# Designing a Minibinder for a PaaI Family Thioesterase

The target is a PaaI family thioesterase from Alphaproteobacteria, and the sequence used here may be one domain of it. Thioesterases cut thioester bonds. The binder is a 64-residue minibinder built from three helices.

The structures and the direction of every binding change come from computation; no measurement has confirmed them.

Target sequence: MEQNTDILAVINAHLQAVPHVAEMGIRLVAIGRDWAELALPYDERFVAYEETGVLAGGAVFSLVDTAAGMAVFARMRQFEPIATLDLRLDYLRAAERDRPLMARMECYRMTRSIAFVRGSAHHPDGPVIAHATGTFMRAAPPPGRKEAAEQEGKRP

Starting binder sequence: SKMTLEEFLKEFDKIIEEVKNGGDLKEITKKAYKLAKELSESGYEEYALSMLVEFAIEIQEKQQ

Backbone model:
Amino acid sequence: MEQNTDILAVINAHLQAVPHVAEMGIRLVAIGRDWAELALPYDERFVAYEETGVLAGGAVFSLVDTAAGMAVFARMRQFEPIATLDLRLDYLRAAERDRPLMARMECYRMTRSIAFVRGSAHHPDGPVIAHATGTFMRAAPPPGRKEAAEQEGKRP
Amino acid sequence: SKMTLEEFLKEFDKIIEEVKNGGDLKEITKKAYKLAKELSESGYEEYALSMLVEFAIEIQEKQQ
Repeated sequence: MEQNTDILAVINAHLQAVPHVAEMGIRLVAIGRDWAELALPYDERFVAYEETGVLAGGAVFSLVDTAAGMAVFARMRQFEPIATLDLRLDYLRAAERDRPLMARMECYRMTRSIAFVRGSAHHPDGPVIAHATGTFMRAAPPPGRKEAAEQEGKRP
Repeated sequence: SKMTLEEFLKEFDKIIEEVKNGGDLKEITKKAYKLAKELSESGYEEYALSMLVEFAIEIQEKQQ
């Protein structure tokens, strides 16, 4: 438990090397074998309408896309580059003012070339703000990792 | 000295193997953090992130 907290802090430090992640304050909260949970703190800069405090759809999208990429990394037994192919968000309602937004994404299927993700953006105790589904492209493993990948045998 | 990406990944594979073989997790973690830092400094930031995620999951599974 103690080492897990330290590792998450190190991962978050490396996430800050991504400019939009650092600027938005997106952070990894938890990660498992095929899923990741990230948080976006409330920030008035992300508000689309000052009267209501409604978050811009782009901020929600960025949180979900980051969470989904982390979920794909979690499921890969291979050290590979990935890129978003498509990501669709169904926005159900506006995010609430002065509350953090969470995204929990799962990589639920993986082929040789494509990783499939699903999840939601939501407040910690609800409600759900958006449902998400998407796909990521997997690149070929870099040289020197092919034999490890062939030995893993855990890909779907 | 500057390592190639291939050399970085071989070193990471050794780190994962040490975790699986029951090595000293404190020492192994230091190696992993150093390797991730060097990888990031060499311009392979996405690889550094992916490596740390894989390491975190291996540590979590080892400690269950």

## The site and the starting design

The site on the target combines three surfaces. One is a helical stretch running from Q3 to H20, greasy at I7, V10, I11 and L15. Beside it lie M70, F73 and A74, next to the strand residue I31. The third is a loop around R77, F79 and P81, with a positively charged segment, R145 and K146, nearby.

Helix 3 of the binder covers most of this. Its L49, L52, V53 and I57 face the greasy patches, while E58 and E61 form salt bridges with the target's R77 and R33. From helix 2, Y33 reaches D6, I7 and V10. From helix 1, L9 touches F79, and K20 sits near R77, a pairing of like charges.

Each round below changes one or two binder residues and is compared with the baseline, the best design so far.

## The middle of helix 3

Round 1 makes two substitutions, L49A and L52K. The variant is predicted to bind far more weakly, and the baseline stays. In the baseline, L49 fills a space between the target's L15, M70 and F73, and L52 lies against V10, I11 and H14. The model can't place the variant with confidence, so its new contacts are unknown. A likely reason is that alanine is too small and lysine too charged for greasy surroundings, though the pair can't be separated.

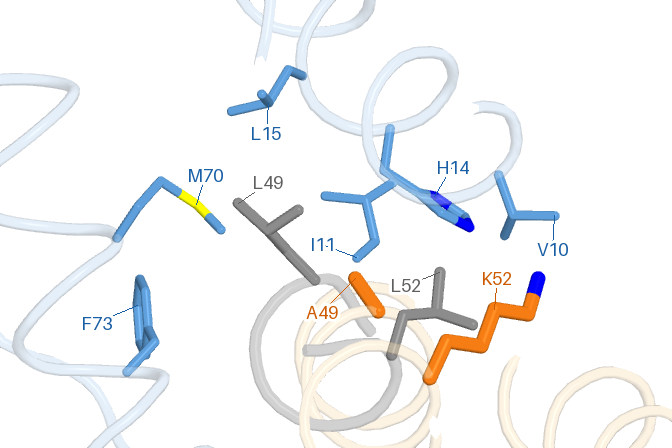
L49A and L52K on the binder (old side chains gray, new ones orange), near the target's V10, I11, H14, L15, M70 and F73 (blue). Dashes in these pictures mark polar contacts in a single prediction; the text goes by what most predictions agree on, which may be fewer bonds.

Round 2 pairs S50G with Q60M. The result is superior by the score, and both substitutions enter the baseline. S50 sat against F73 and F79; G50 only grazes them. Q60 had hydrogen-bonded to the backbone of I31, whereas M60 rests its side chain on that residue. E61 also gains a salt bridge with R77. Methionine may suit greasy I31 better than glutamine does, but the round doesn't show which substitution matters.

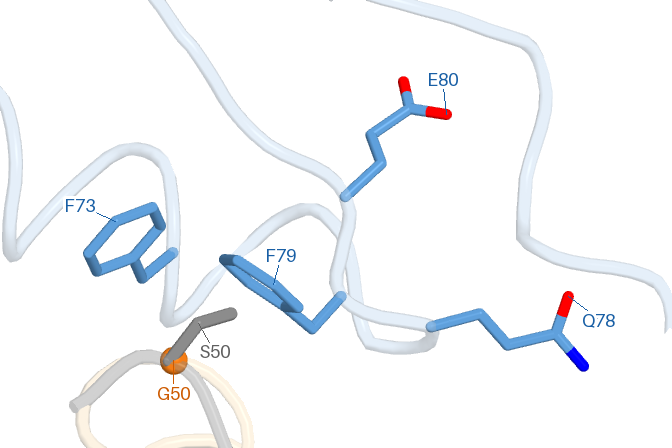
S50G on the binder, near the target's F73, Q78, F79 and E80.

## Helix 2 and the start of helix 1

Round 3 tries S40L. It is predicted to diminish binding, so the baseline is unchanged. S40 merely brushes the target's H14, while L40 covers both H14 and A17. Y33 loses its packing against D6. More contact comes with a poorer prediction here, and the contacts don't explain why.

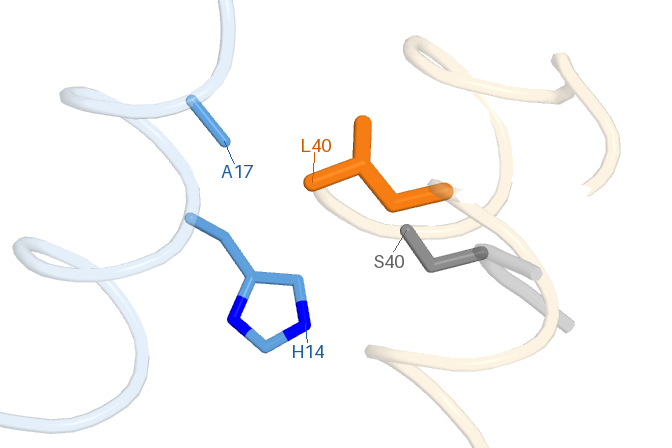
S40L on the binder, near the target's H14 and A17.

Round 4 combines E6K and S40T. This variant is inferior by the score and is dropped. E6 had no lasting contact; K6 now lies against G144. T40 settles on H14, and Y33 loses its contacts with D6 and I7, including a hydrogen bond to the I7 backbone. Placing a positive charge near R145 and K146 may be unfavorable, but S40T changed too.

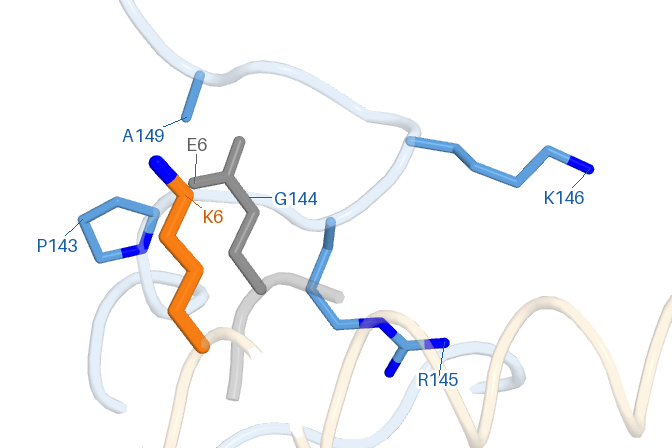
E6K on the binder, near the target's P143, G144, R145, K146 and A149.

## V53, E58 and the end of helix 2

Round 5 brings in V53S and E58R. Predicted binding is far weaker, and neither is kept. V53 sits among I31, M70, F73 and A74, and E58 forms a salt bridge with R77. The variant has no reliable predicted placement, so its contacts can't be read. Serine is polar in a greasy spot and arginine would face a like charge at R77, which plausibly hurts, though the shares are unknown.

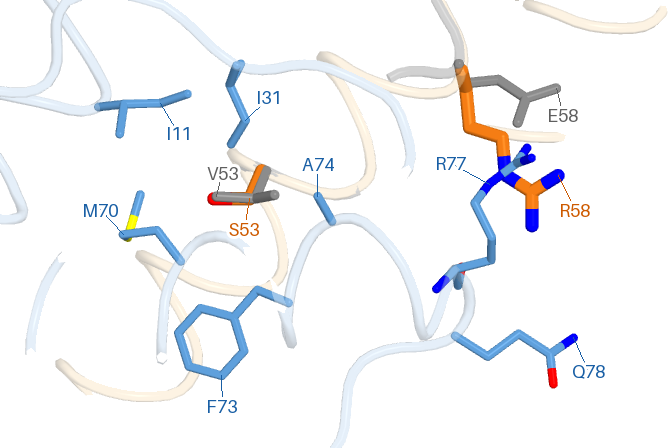
V53S and E58R, laid onto the earlier design's pose, near the target's I11, I31, M70, F73, A74, R77 and Q78.

Round 6 tests S42D. Predicted binding is essentially unchanged, and the baseline stays. Neither S42 nor D42 has a lasting contact with the target. Y33 does lose its packing on D6, with no visible cost. A position this far from the target probably has little direct say in binding.

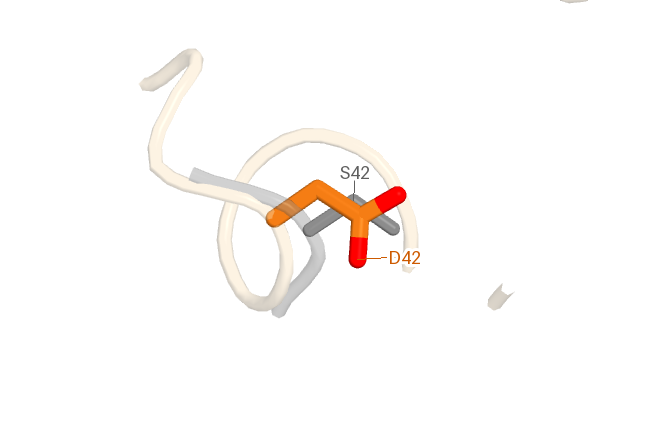
S42D on the binder, with no target residue close enough to be drawn.

## Helix 3 against F73, R77 and F79

Round 7 joins L49F and G50Y. The pair is predicted to bind far more weakly and is set aside. F49 leaves M70 and F73 for H14 and V18, keeping L15. Y50 covers R77, Q78 and F79 and hydrogen-bonds to the backbone of R77 and Q78. Meanwhile E46 loses its contacts with F73 and P81 and a hydrogen bond to the I82 backbone. Two bulky rings may crowd this face, but the round can't say which matters more.

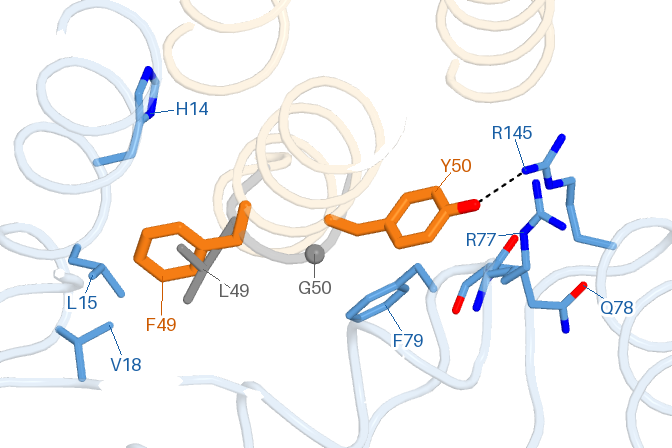
L49F and G50Y on the binder, near the target's H14, L15, V18, R77, Q78, F79 and R145.

Round 8 is I57T alone. It is far inferior by the score, and I57 remains. Isoleucine leans on G32, A74 and R77; threonine holds on to A74 only. E46 also drops its contacts with F73 and F79. Threonine is smaller and more polar, so it probably covers this patch less well.

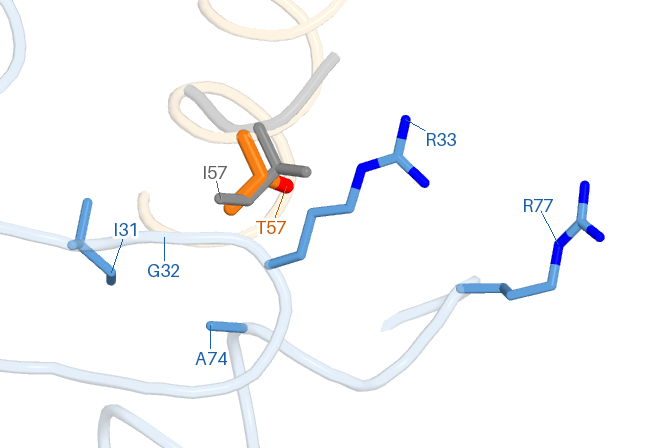
I57T on the binder, near the target's I31, G32, R33, A74 and R77.

Round 9 swaps in M51V. The prediction comes out about level, so the baseline is kept. M51 lies against F79, while the shorter V51 just grazes F79 and R145. M60 picks up G32, but V53 loses M70 and E58 its salt bridge with R77. Both side chains are greasy, which may be enough at this spot.

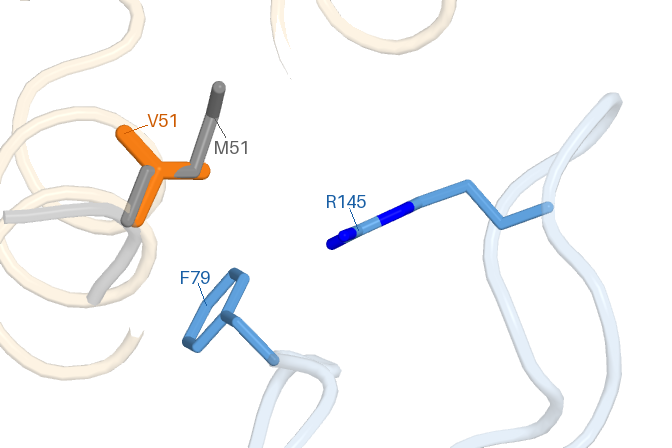
M51V on the binder, near the target's F79 and R145.

Round 10 puts an acid at position 50, with G50D. Binding is predicted to be much weaker, and glycine stays. D50 contacts F73, Q78 and F79 and hydrogen-bonds to the F79 backbone. In exchange, E54 loses its own hydrogen bond there and its contact with R77, and L49 loses M70. There may be little room here for anything larger than serine.

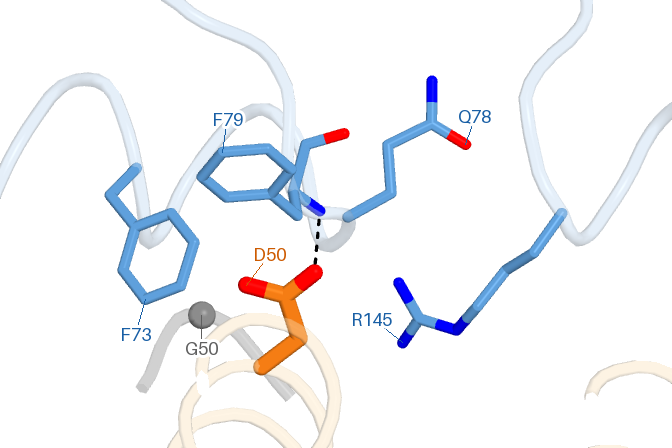
G50D on the binder, near the target's F73, Q78, F79 and R145.

Round 11 returns to G50Y, now alongside A36L. The two together are predicted to diminish binding greatly, and the baseline holds. Position 36 grazes H14 before and after. Y50 spreads over F73, R77, Q78 and F79 and hydrogen-bonds to the Q78 backbone, but Y33 loses its packing on D6 and its hydrogen bond to the I7 backbone. Tyrosine's bulk again looks like a plausible problem, though A36L may contribute.

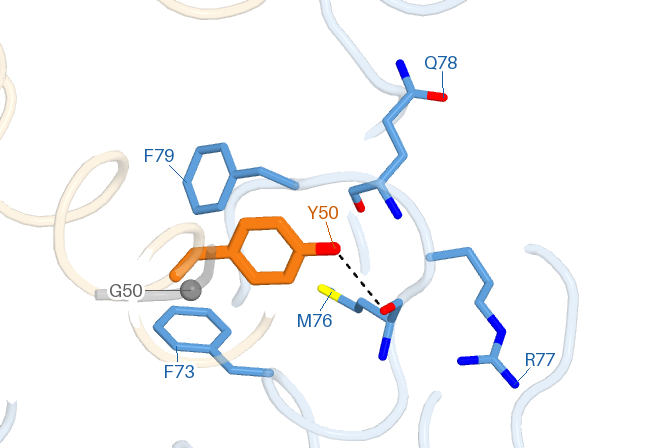
G50Y on the binder, near the target's F73, M76, R77, Q78 and F79.

## Y33, position 50 and L52

Round 12 combines L5Y and Y33F. The variant is far inferior by the score and is not adopted. Y5 gains contact with P142, where L5 had none that lasted. F33 still packs against D6, I7 and V10, but both of Y33's hydrogen bonds, to D6 and to the I7 backbone, are gone. Phenylalanine lacks the hydroxyl they need, a likely cost, although L5Y came along with it.

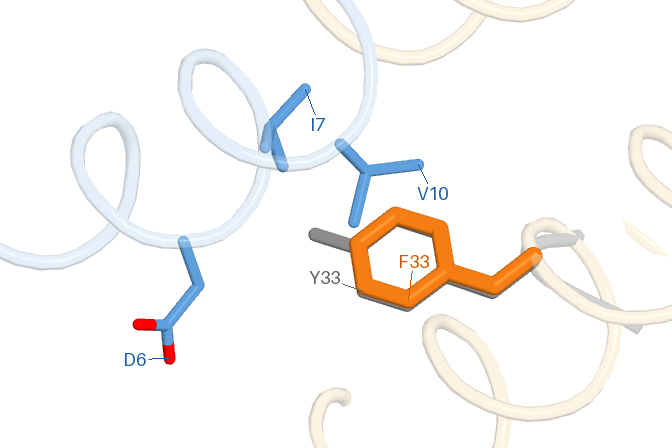
Y33F on the binder, near the target's D6, I7 and V10.

Round 13 tries G50Q by itself. Predicted binding falls sharply, and glycine stays again. Q50 packs on F73 and F79 and hydrogen-bonds to the E80 backbone. L9 and F12 also gain F79, yet E46 loses F79, P81 and its hydrogen bond to the I82 backbone. As with aspartate, the added size may disturb a tight fit.

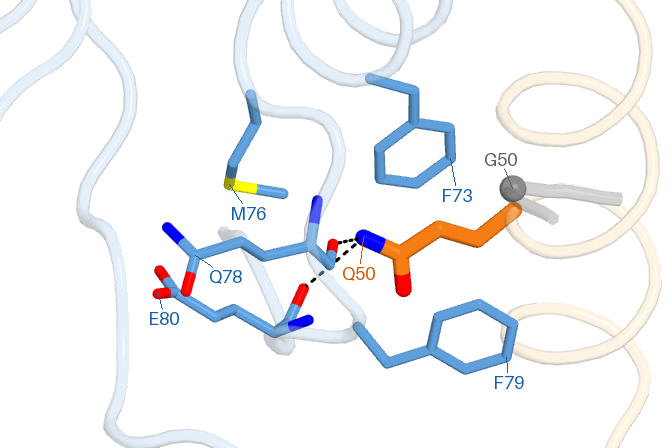
G50Q on the binder, near the target's F73, M76, Q78, F79 and E80.

Round 14 pairs Y33F with L52H. It is predicted to bind far more weakly, leaving the baseline in place. F33 keeps only V10, losing D6, I7 and both hydrogen bonds. H52 still meets V10 and I11 but not H14. The missing hydroxyl and a more polar residue 52 are both plausible causes, and they can't be told apart.

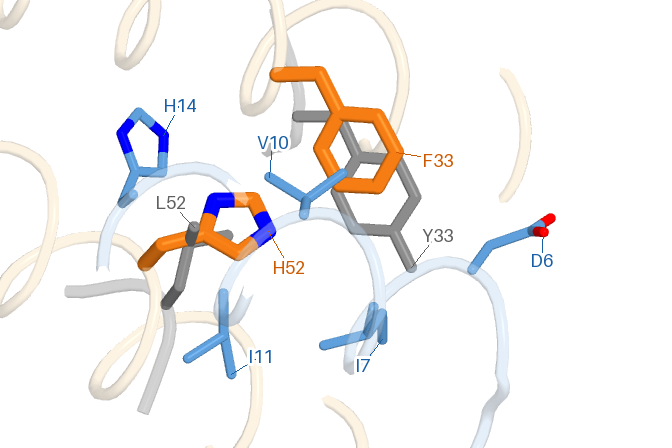
Y33F and L52H on the binder, near the target's D6, I7, V10, I11 and H14.

## Further along helix 3

Round 15 isolates L49F. On its own it is predicted to diminish binding greatly, and leucine stays. F49 again trades M70 and F73 for H14 and V18, and Y33 loses D6, I7 and the hydrogen bond to the I7 backbone. The larger aromatic ring probably doesn't fit the space leucine fills.

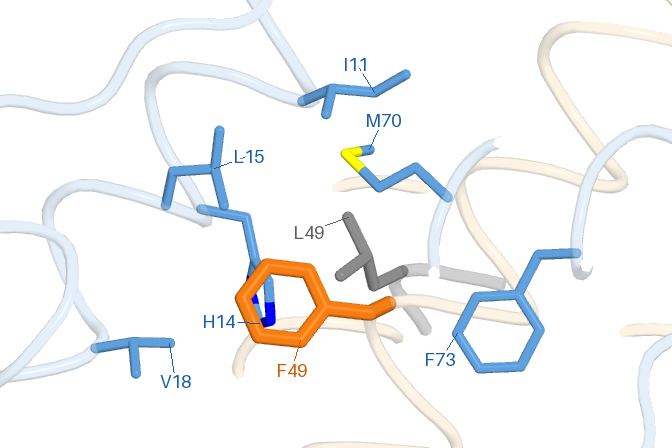
L49F on the binder, near the target's I11, H14, L15, V18, M70 and F73.

Round 16 makes the small change I59V. The score hardly moves, and the baseline stays. I59 has no lasting contact in the baseline, while V59 touches I7. E61 gains packing on R77 as Y33 loses it on D6. Two similar greasy side chains at the edge would be expected to behave alike.

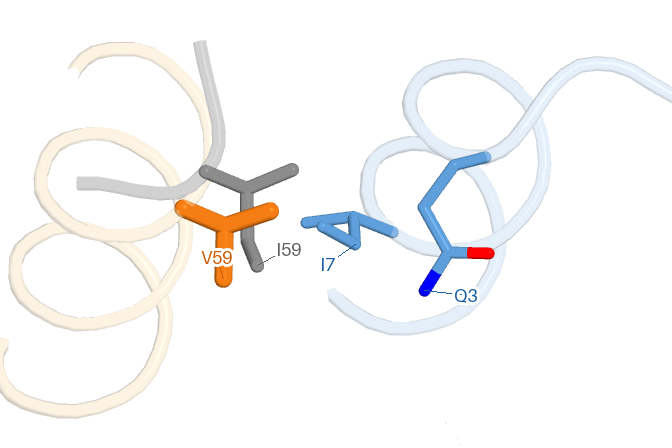
I59V on the binder, near the target's Q3 and I7.

Round 17 replaces an acid with E54V. It is predicted to boost binding, and V54 joins the baseline. E54 lay against R77 and Q78 and hydrogen-bonded to the F79 backbone; V54 instead packs on R77 and F79. L9 and F12 now reach F79, and D13 hydrogen-bonds to Q78, while Y33 loses its hydrogen bond to the I7 backbone. A greasy side chain may simply suit F79 better than a charged one.

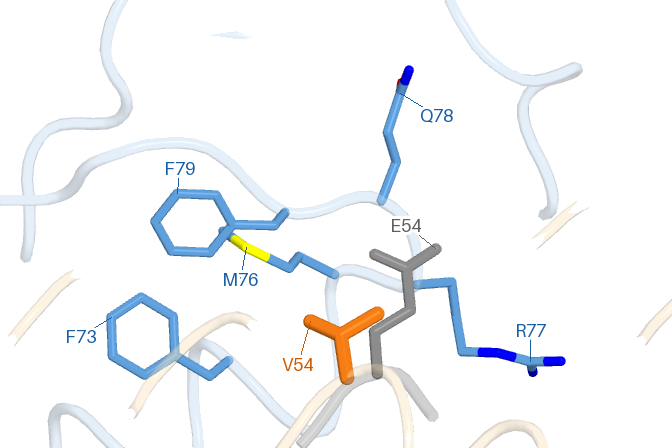
E54V on the binder, near the target's F73, M76, R77, Q78 and F79.

Round 18 joins Y33L and V53F. The variant is predicted to bind far more weakly, so the baseline is unchanged. Y33 had hydrogen-bonded to D6 and packed on V10; L33 keeps only V10. F53 adds I11 and M70 but loses A74, and D13 loses its links to Q78 and R145. The lost hydroxyl and the bulkier ring are both possible reasons.

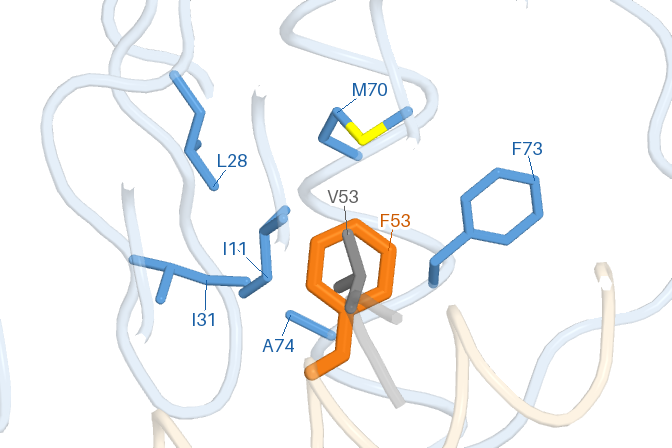
V53F on the binder, near the target's I11, L28, I31, M70, F73 and A74.

The best design overall is therefore the start plus S50G, Q60M and E54V, and it is predicted to bind far more tightly than the start.

Final binder sequence: SKMTLEEFLKEFDKIIEEVKNGGDLKEITKKAYKLAKELSESGYEEYALGMLVVFAIEIMEKQQ

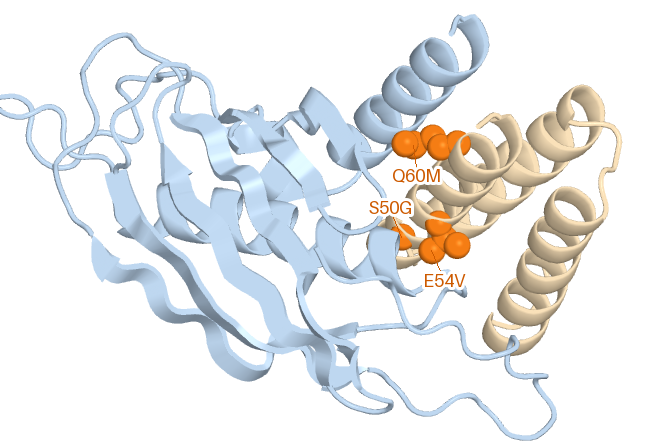
The whole final complex, with the target pale blue, the binder pale orange and the side chains that differ from the start shown as orange spheres.

## What this target wants from a binder

The predictions favor a greasy helix 3 with medium-sized side chains. Leucine is favored at 49, where phenylalanine alone does badly, and isoleucine at 57, where threonine does. Leucine at 52 and valine at 53 also look valuable, though their replacements were only tested in pairs. At 54, facing R77 and F79, valine is favored over glutamate.

Position 50 should stay small. Aspartate and glutamine each do badly there alone, and tyrosine does so in two pairs, despite new contacts every time. Extra contacts don't guarantee a better prediction.

At 33, the predictions favor tyrosine, whose hydroxyl can hydrogen-bond with D6. Every variant without it does much worse, but always beside a second change. Acids facing R77 and R33 make sense by charge, and adding positive charge near R77 or R145 looks risky, though again only from paired tests. Positions 42, 51 and 59 tolerate the modest changes tried.